Shaping a minibinder for an oak protein

A lone tryptophan, far along the chain from the rest of the binding site, sits on a helix of the oak (Quercus) protein listed as 2-phytyl-1. The site also takes in methionines, phenylalanines, a few charged side chains and a strand rich in isoleucine.

The target sequence, which may be one domain of the protein, is: MQLNDLLSLGQHRIWKRMTVSWTGAKMGDCALDLCCGSGDLAFLLSEKVGSNGKVIGLDFSKEQLSIASCRQGLAPNACYNNIEWVEGDALELPFSDGYFDAITMGYGLRNVVDKERAMQEMFRVLKPGSRISILDFNKSTQPFTNIIQIKEMIMDDFIQ

The starting binder, 75 residues with three helices, is: GKAEKRALKKALQRRFAAIVAKVIVDVLENAEYDEGESGLEYSQRNQRKIVRRLEANPEFRRTRKALKKTHRELQ

This is the structural model for those sequences.
């Protein structure tokens, strides 16, 4: 394994932590990891929101959620017990309007067929003034995190 | 009646979300990394671009205004 490969693995870890941190998620919050895959961002969100908070990891793939659940079960002393895995469609989220304090999406936006519909669903289930954080690759060779804070685009209670 | 105003508010919310979603997707799909730019700087620049495009969009401004009016009327 070359030094560049090791540095790249460390950078991915850092970017995932930054993605979660930039949502503004805090203790007691309810957070969604959309298109969560095997759960990397959901686990980090779980640490941010704490045992009195809640994380939902949603993915279309039963296989990915099975891996995530297995990883959750291997964690010591049930430290990720605040995560629920939900099989679902990003285009029709099974949650009420304004349910979440924070949303993360790792690598998922470019893989979604109808990106606008997925974004509309994220807005629907997100509380006003709250943040969506997307971990994505741009056209360069390096992954970057886009933070989309909706606060300026959504009036307080008036819109939700 | 209040039922009609709640229905109008929901329709305006859907329209508002559609406008915002399209602008966000367009900006993010066309985003280019500037040499020497940090990830934070990249994200802040993209967010500023989204805000600028929305504020320059008359339909966004009209829909936001209508939502604000409808919300006041339901108070």
């Amino acid at each position: 394994m070359q030094l560049n490969d090791l540095l790249s693995l460390g950078q991915h870890r850092i970017w995932k932590r930054m993605t979660v941190s930039w949502t503004g998620a805090k203790m007691g919050d309810c957070a969604l990891d959309l298109c969560c895959g095997s759960g990397d961002l959901a686990f980090l969100l779980s640490e941010k929101v704490g045992s009195n908070g809640k994380v939902i990891g949603l993915d279309f793939s039963k296989e990915q959620l099975s891996i995530a659940s297995c990883r959750q079960g291997l964690a010591p002393n049930a430290c990720y017990n605040n995560i629920e895995w939900v099989e679902g469609d990003a285009l029709e989220l099974p949650f009420s309007d304004g349910y979440f304090d924070a949303i993360t999406m790792g690598y998922g936006l470019r893989n979604v067929v109808d990106k606008e519909r997925a974004m509309q669903e994220m807005f629907r289930v997100l509380k006003p003034g709250s943040r969506i954080s997307i971990l994505d690759f741009n056209k360069s060779t390096q992954p970057f995190t886009n933070i989309i804070q909706i606060k300026e685009m959504i009036m307080d209670d008036f819109i939700q | 009646g209040k039922a009609e105003k709640r229905a109008l508010k929901k329709a305006l919310q859907r329209r508002f979300a559609a406008i915002v979603a399209k602008v966000i997707v367009d900006v993010l799909e066309n985003a280019e990394y500037d040499e020497g730019e940090s990830g934070l700087e990249y994200s802040q620049r993209n967010q500023r671009k989204i805000v600028r495009r929305l504020e320059a969009n008359p339909e966004f401004r009209r829909t936001r205004k209508a939502l604000k009016k409808t919300h006041r009327e339901l108070q």

Every structure and every effect on binding described here comes from computation, and none has been measured.

At the start, binder helix 1 lays V20, A21, I24 and V25 against a target helix carrying K115, E116, M119 and F123. Helix 2 makes hydrogen bonds to the target's N146 and the backbone just beyond it, while helix 3 reaches the target's M155 and F158. Apart from the tryptophan, W22, all target residues discussed have numbers above 100. Each design is built on the best so far, the incumbent, and compared with it.

What happens with L28F and E29Q? Predicted binding is essentially unchanged, so the start remains the incumbent. On helix 1, the phenylalanine keeps leucine's contact with the target's I148 but loses N146, and glutamine gives up the salt bridge to K115. Contacts with the target's M153 and M155 also drop away elsewhere. The salt bridge seems dispensable, unless the new ring compensates for it.

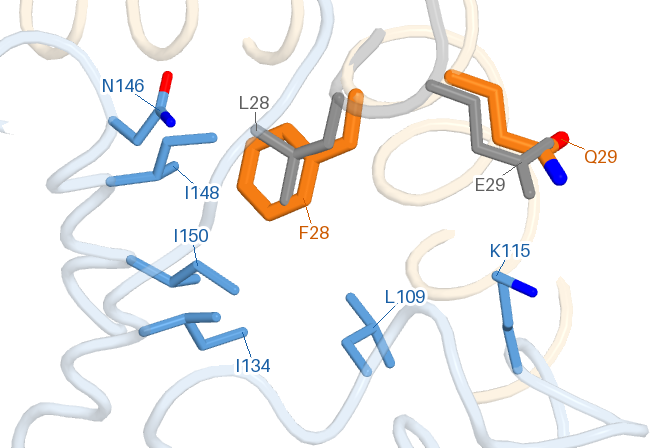
L28F and E29Q near the target's K115, N146 and I148, with old side chains in gray, new ones in orange and target residues in blue. Dashes in these pictures mark polar contacts in a single prediction; the discussion ignores those that don't recur across predictions.

How do F16Y and V25A fare, both on helix 1? Predicted affinity falls sharply. Beforehand, F16 rests against the target's I154 and I159, and V25 against K115 and E116. Afterward the binder cannot be placed reliably, so there are no new contacts to read. A hydroxyl added to a greasy patch and the packing lost with a smaller side chain are both plausible causes.

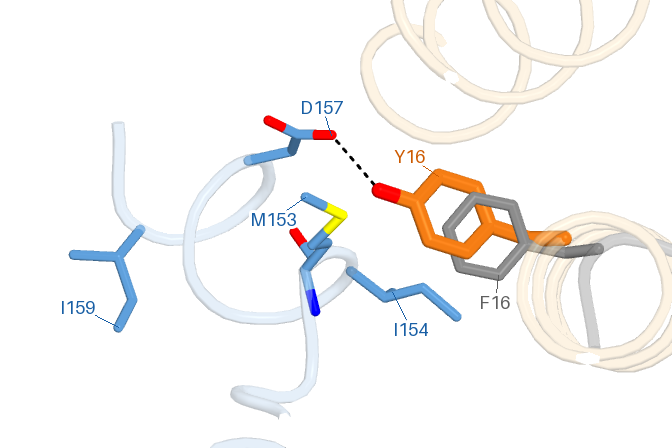
F16Y beside the target's M153, I154, D157 and I159.

What about F16I with I24V? Predicted binding is improved, and this design becomes the incumbent. Position 16 no longer holds any steady contact. Valine at 24 keeps the target's M119 and I148 but lets go of F123, and helix 3 loses its contacts with M155. These losses do not explain a gain. Smaller side chains may let helix 1 sit more comfortably, but neither mutation can take the credit alone.

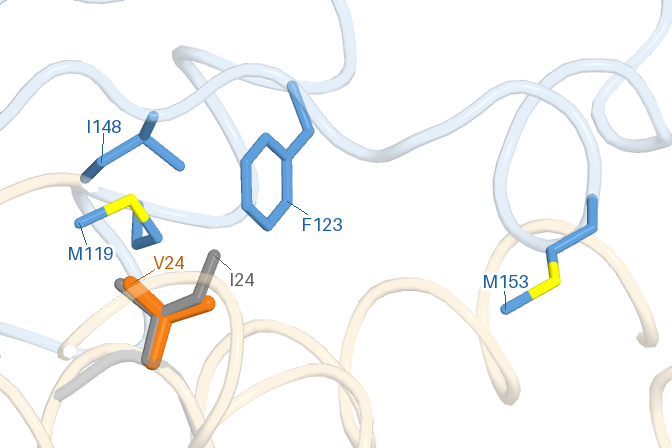
I24V among the target's M119, F123, I148 and M153.

What do two tyrosines, N46Y and H71Y, do? The pair is expected to hurt. On helix 2, the binder's N46 forms a hydrogen bond with the target's N146, which the bulkier tyrosine only grazes. Position 71, on helix 3, has no stable partner before or after. The binder's Y33 gains a contact with the target's N138, but the design is still set aside.

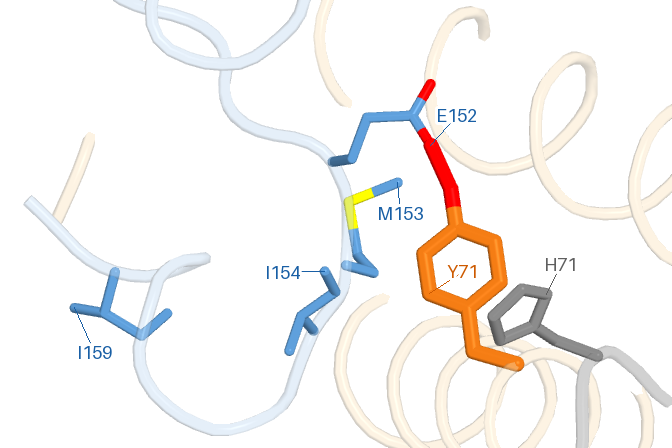
H71Y with the target's E152, M153, I154 and I159.

Do I16L and R64K make a difference? Predicted affinity stays about level, and the incumbent stands. Leucine at 16 finds the target's F158, and the binder's Q47 gains a hydrogen bond to the backbone of Q149. On helix 3, arginine at 64 merely brushes the target's M153 and D157, and lysine brushes only D157. Added contacts do not necessarily make a better design.

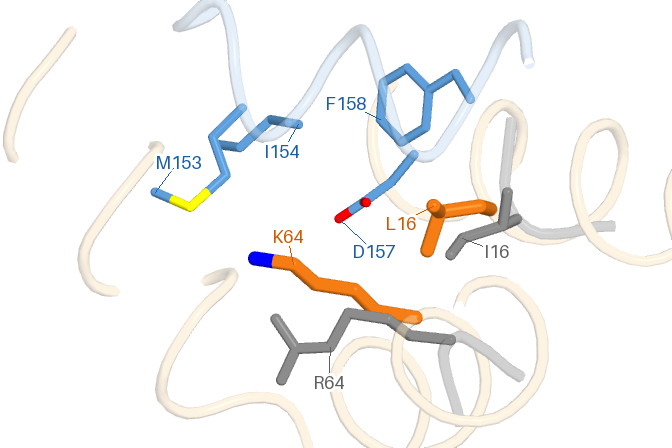
R64K and I16L with the target's M153, I154, D157 and F158.

Where do A18S and H71N lead? Predicted binding is reduced. Position 18 on helix 1 skims the target's Q120 as either alanine or serine, and asparagine at 71 just reaches D157, where histidine has no steady contact. Elsewhere, backbone hydrogen bonds appear and the binder's D26 is no longer close to the like charge of the target's E116. The contacts do not account for the decline.

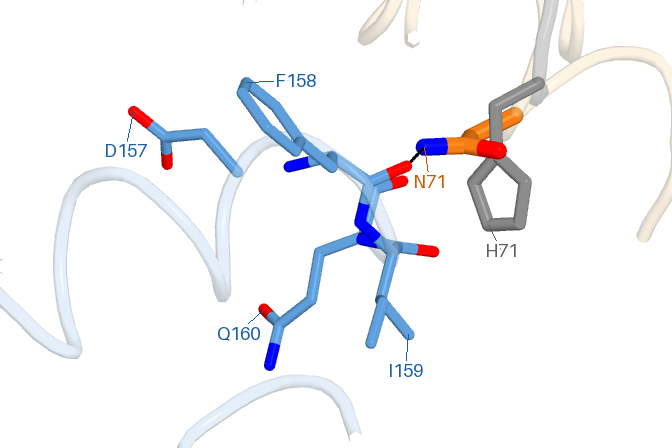
H71N near the target's D157, F158, I159 and Q160.

What comes of V25I together with R64L? Predicted affinity falls. Isoleucine at 25 keeps the target's K115 and E116 and adds L109, while leucine at 64 settles against F158. The binder's A17 and S43 also pick up contacts with the target's F123 and W22, respectively. The extra carbon at 25 may crowd a snug spot, though the loss of charge at 64 could also be responsible.

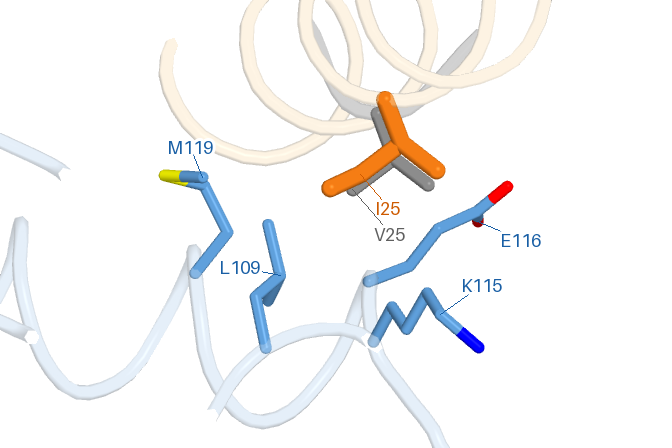
V25I among the target's L109, K115, E116 and M119.

And V25P by itself? This mutation is expected to hurt badly. Proline retains the contact with the target's K115 but loses E116, and the binder shifts on the target. Proline lacks the backbone NH that a helix uses for hydrogen bonding, so the likely cause is a distortion of helix 1 just where it meets the target.

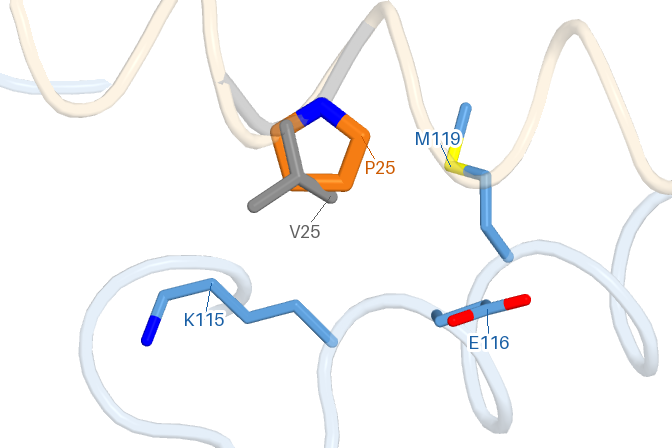
V25P beside the target's K115, E116 and M119.

How does the interface take I16M and L28V? Predicted binding hardly moves, and neither mutation is kept. Methionine at 16, like isoleucine, finds no lasting partner. At 28, leucine's contact with the target's N146 gives way to a valine contact with I148. Taken with the earlier phenylalanine, this suggests that position 28 accepts hydrophobic side chains of quite different sizes.

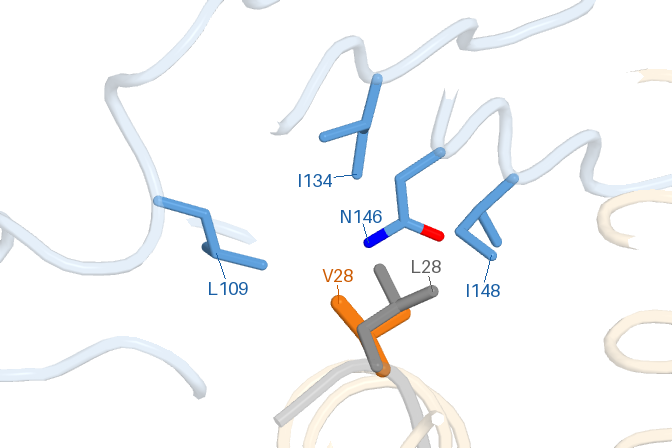
L28V with the target's L109, I134, N146 and I148.

What does V24L do alone? It lowers predicted affinity. Leucine keeps valine's contacts with the target's M119 and I148 and also reaches F123, as the original isoleucine does. Because nothing else is mutated, the preference for valine over leucine belongs to this position. A reasonable inference is that space is tight, and a longer side chain holds the helix away from its best fit.

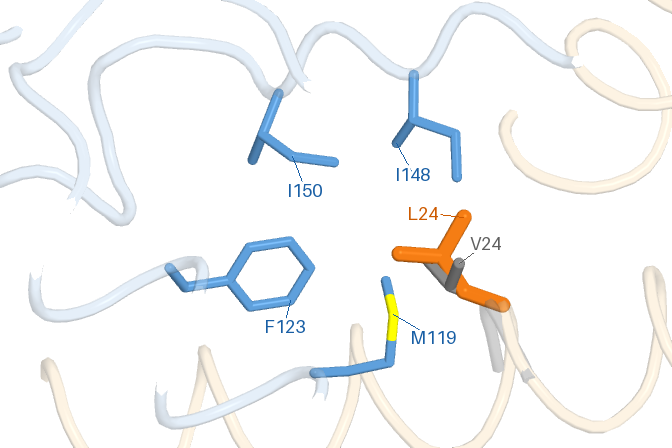
V24L among the target's M119, F123, I148 and I150.

What if Y33F is paired with N46G? The predicted result is about even, leaving the incumbent in place. In the loop after helix 1, phenylalanine at 33 keeps the target's F144 and adds N138, so the ring appears sufficient without its hydroxyl. Glycine at 46 loses the hydrogen bond to the target's N146. Either that bond contributes little or the loop change offsets its loss.

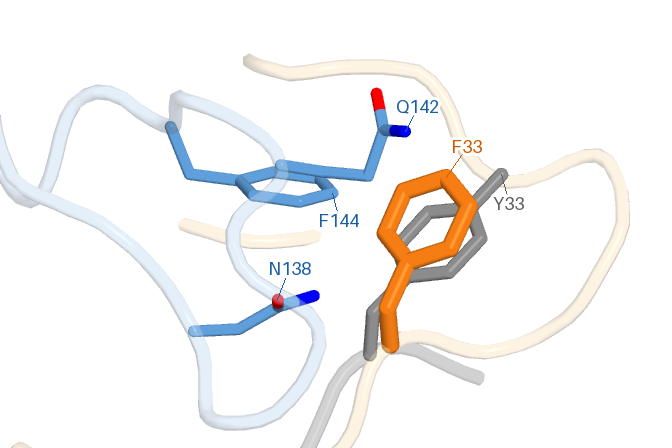
Y33F near the target's N138, Q142 and F144.

Does L40M, on helix 2, change anything? Predicted binding is much the same, and leucine stays. Both side chains lie against the target's W22, whose broad ring plausibly suits either flexible, nonpolar partner. Elsewhere, the binder's V24 trades its contact with the target's I148 for one with I150.

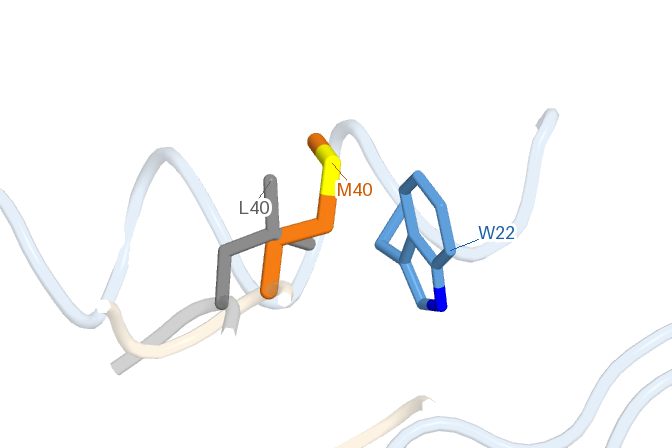
L40M beside the target's W22.

What is the effect of L28N? Predicted affinity drops steeply. Leucine rests on the target's N146, whereas asparagine makes only glancing contact with I148. The binder's V24 also loses the target's M119, and its N46 loses the hydrogen bond to N146. Asparagine is close to leucine in size, which points to polarity: an amide is costly to remove from water unless it finds hydrogen bonds in return.

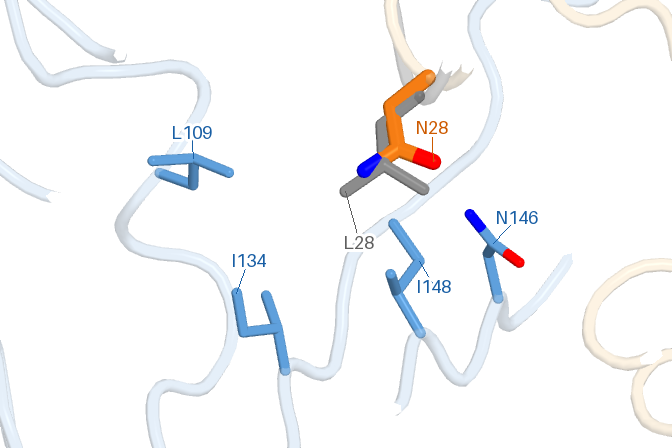
L28N with the target's L109, I134, N146 and I148.

How about V24F with E37I? The combination is expected to hurt. Phenylalanine at 24 keeps the target's M119 and exchanges I148 for I134 and I150, while the binder's A21, L28 and Y42 lose contacts. Loop position 37 has no steady contact in either form. A ring wedging its neighbors off the target would agree with the V24L result, although E37I cannot be ruled out.

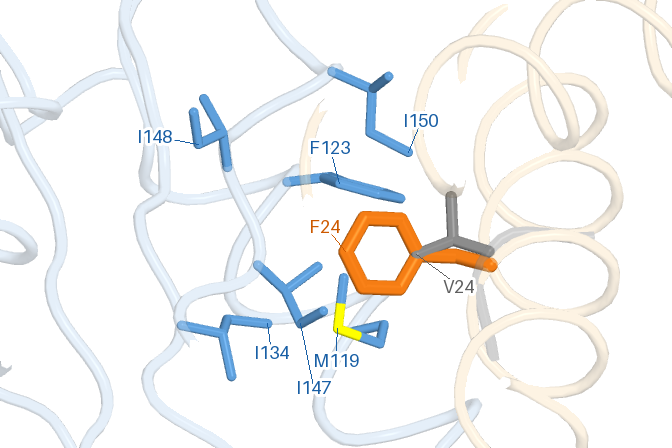
V24F among the target's M119, F123, I134, I148 and I150.

What happens when I16L is combined with Y42V? Predicted affinity rises, and both mutations pass into the new incumbent. This time leucine at 16 nestles against the target's I154. On helix 2, valine at 42 gives up tyrosine's contact with F144. The binder's Y33 gains the target's N138, and V24 moves from I148 to I150. Since I16L makes no net difference alongside R64K, removing the large ring may matter, but Y42V is never tested alone.

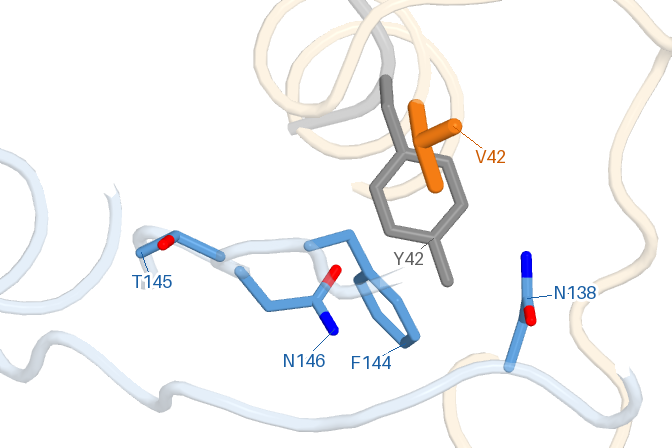
Y42V near the target's N138, F144, T145 and N146.

What follows from V20A, on helix 1? It is expected to help, and the design becomes the incumbent. Valine presses on the target's F123, whereas alanine only lightly touches F123, I150 and I154. Other binder residues adjust: V24 returns from the target's I150 to I148, I50 takes up I150, and F60 meets M153. Trimming this side chain seems to let the surrounding surfaces fit together better.

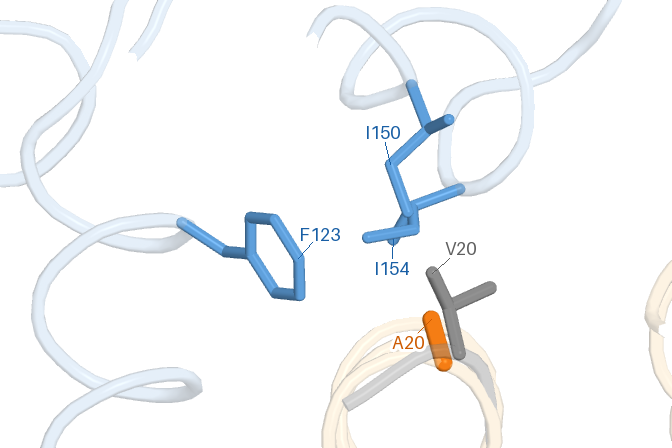
V20A with the target's F123, I150 and I154.

How do two positive charges, L28K and I50R, play out? Predicted binding is greatly reduced. Lysine at 28 leaves the target's N146 for a salt bridge with D136 and contact with F144. On helix 2, arginine at 50 replaces packing against I150 with hydrogen bonds to N146 and the backbone of I147. The binder shifts, losing its E29 salt bridge and N46 hydrogen bond. The new polar links probably cannot repay the lost hydrophobic packing, in keeping with L28N, though the two mutations are not separated.

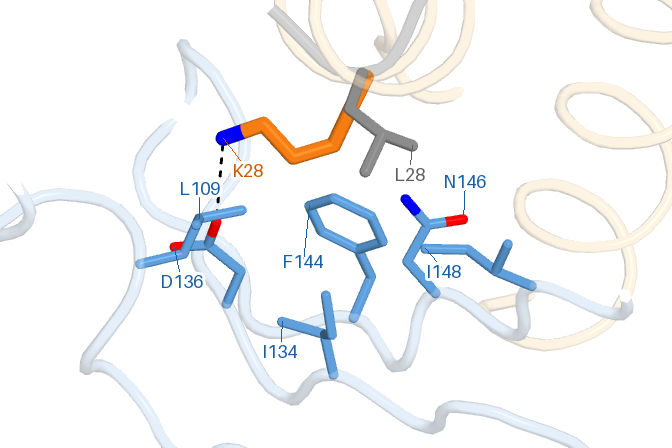
L28K near the target's D136, F144, N146 and I148.

The best design overall is therefore the one that adds V20A, carrying F16L, V20A, I24V and Y42V relative to the start. Its predicted binding is far better than the starting design's, and its interface is modelled with confidence.

Its sequence is: GKAEKRALKKALQRRLAAIAAKVVVDVLENAEYDEGESGLEVSQRNQRKIVRRLEANPEFRRTRKALKKTHRELQ

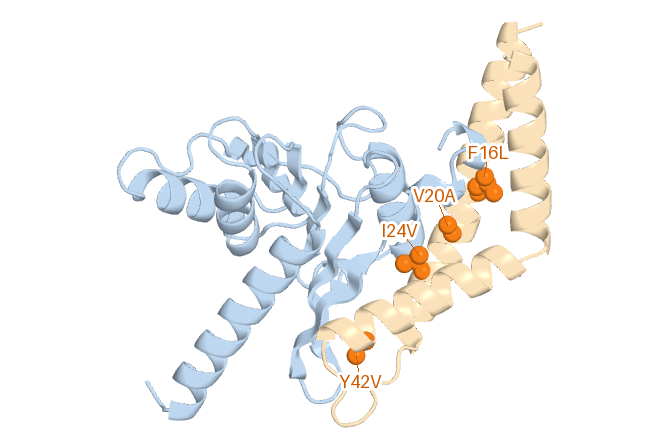
The whole final complex, with the target in pale blue, the binder in pale orange and side chains that differ from the start as orange spheres.

The predictions favor a binder whose first helix presents a low, nonpolar face to this target. That means alanine at 20 near the target's F123, valine at 24 against M119 and I148, and valine at 25 against K115 and E116. Position 28, beside the target's strand, wants a hydrophobic side chain but seems flexible about size. Position 16 accepts several nonaromatic hydrophobic residues, and leucine there does well in combination with valine at 42.

Around that core, the favored design keeps an aromatic ring at 33 on the target's F144, a nonpolar residue at 40 on W22, and isoleucine at 50 on I150. The binder's V51, L54 and F60 gather around the target's M153, while S43, N46 and Q47 supply hydrogen bonds along the strand and the loop after it. The N46 bond and the E29 salt bridge each look negotiable, on the evidence of paired mutations. The predictions argue against extra bulk at 20 and 24, proline at 25, and polar or charged residues at 28, even when the change brings new contacts.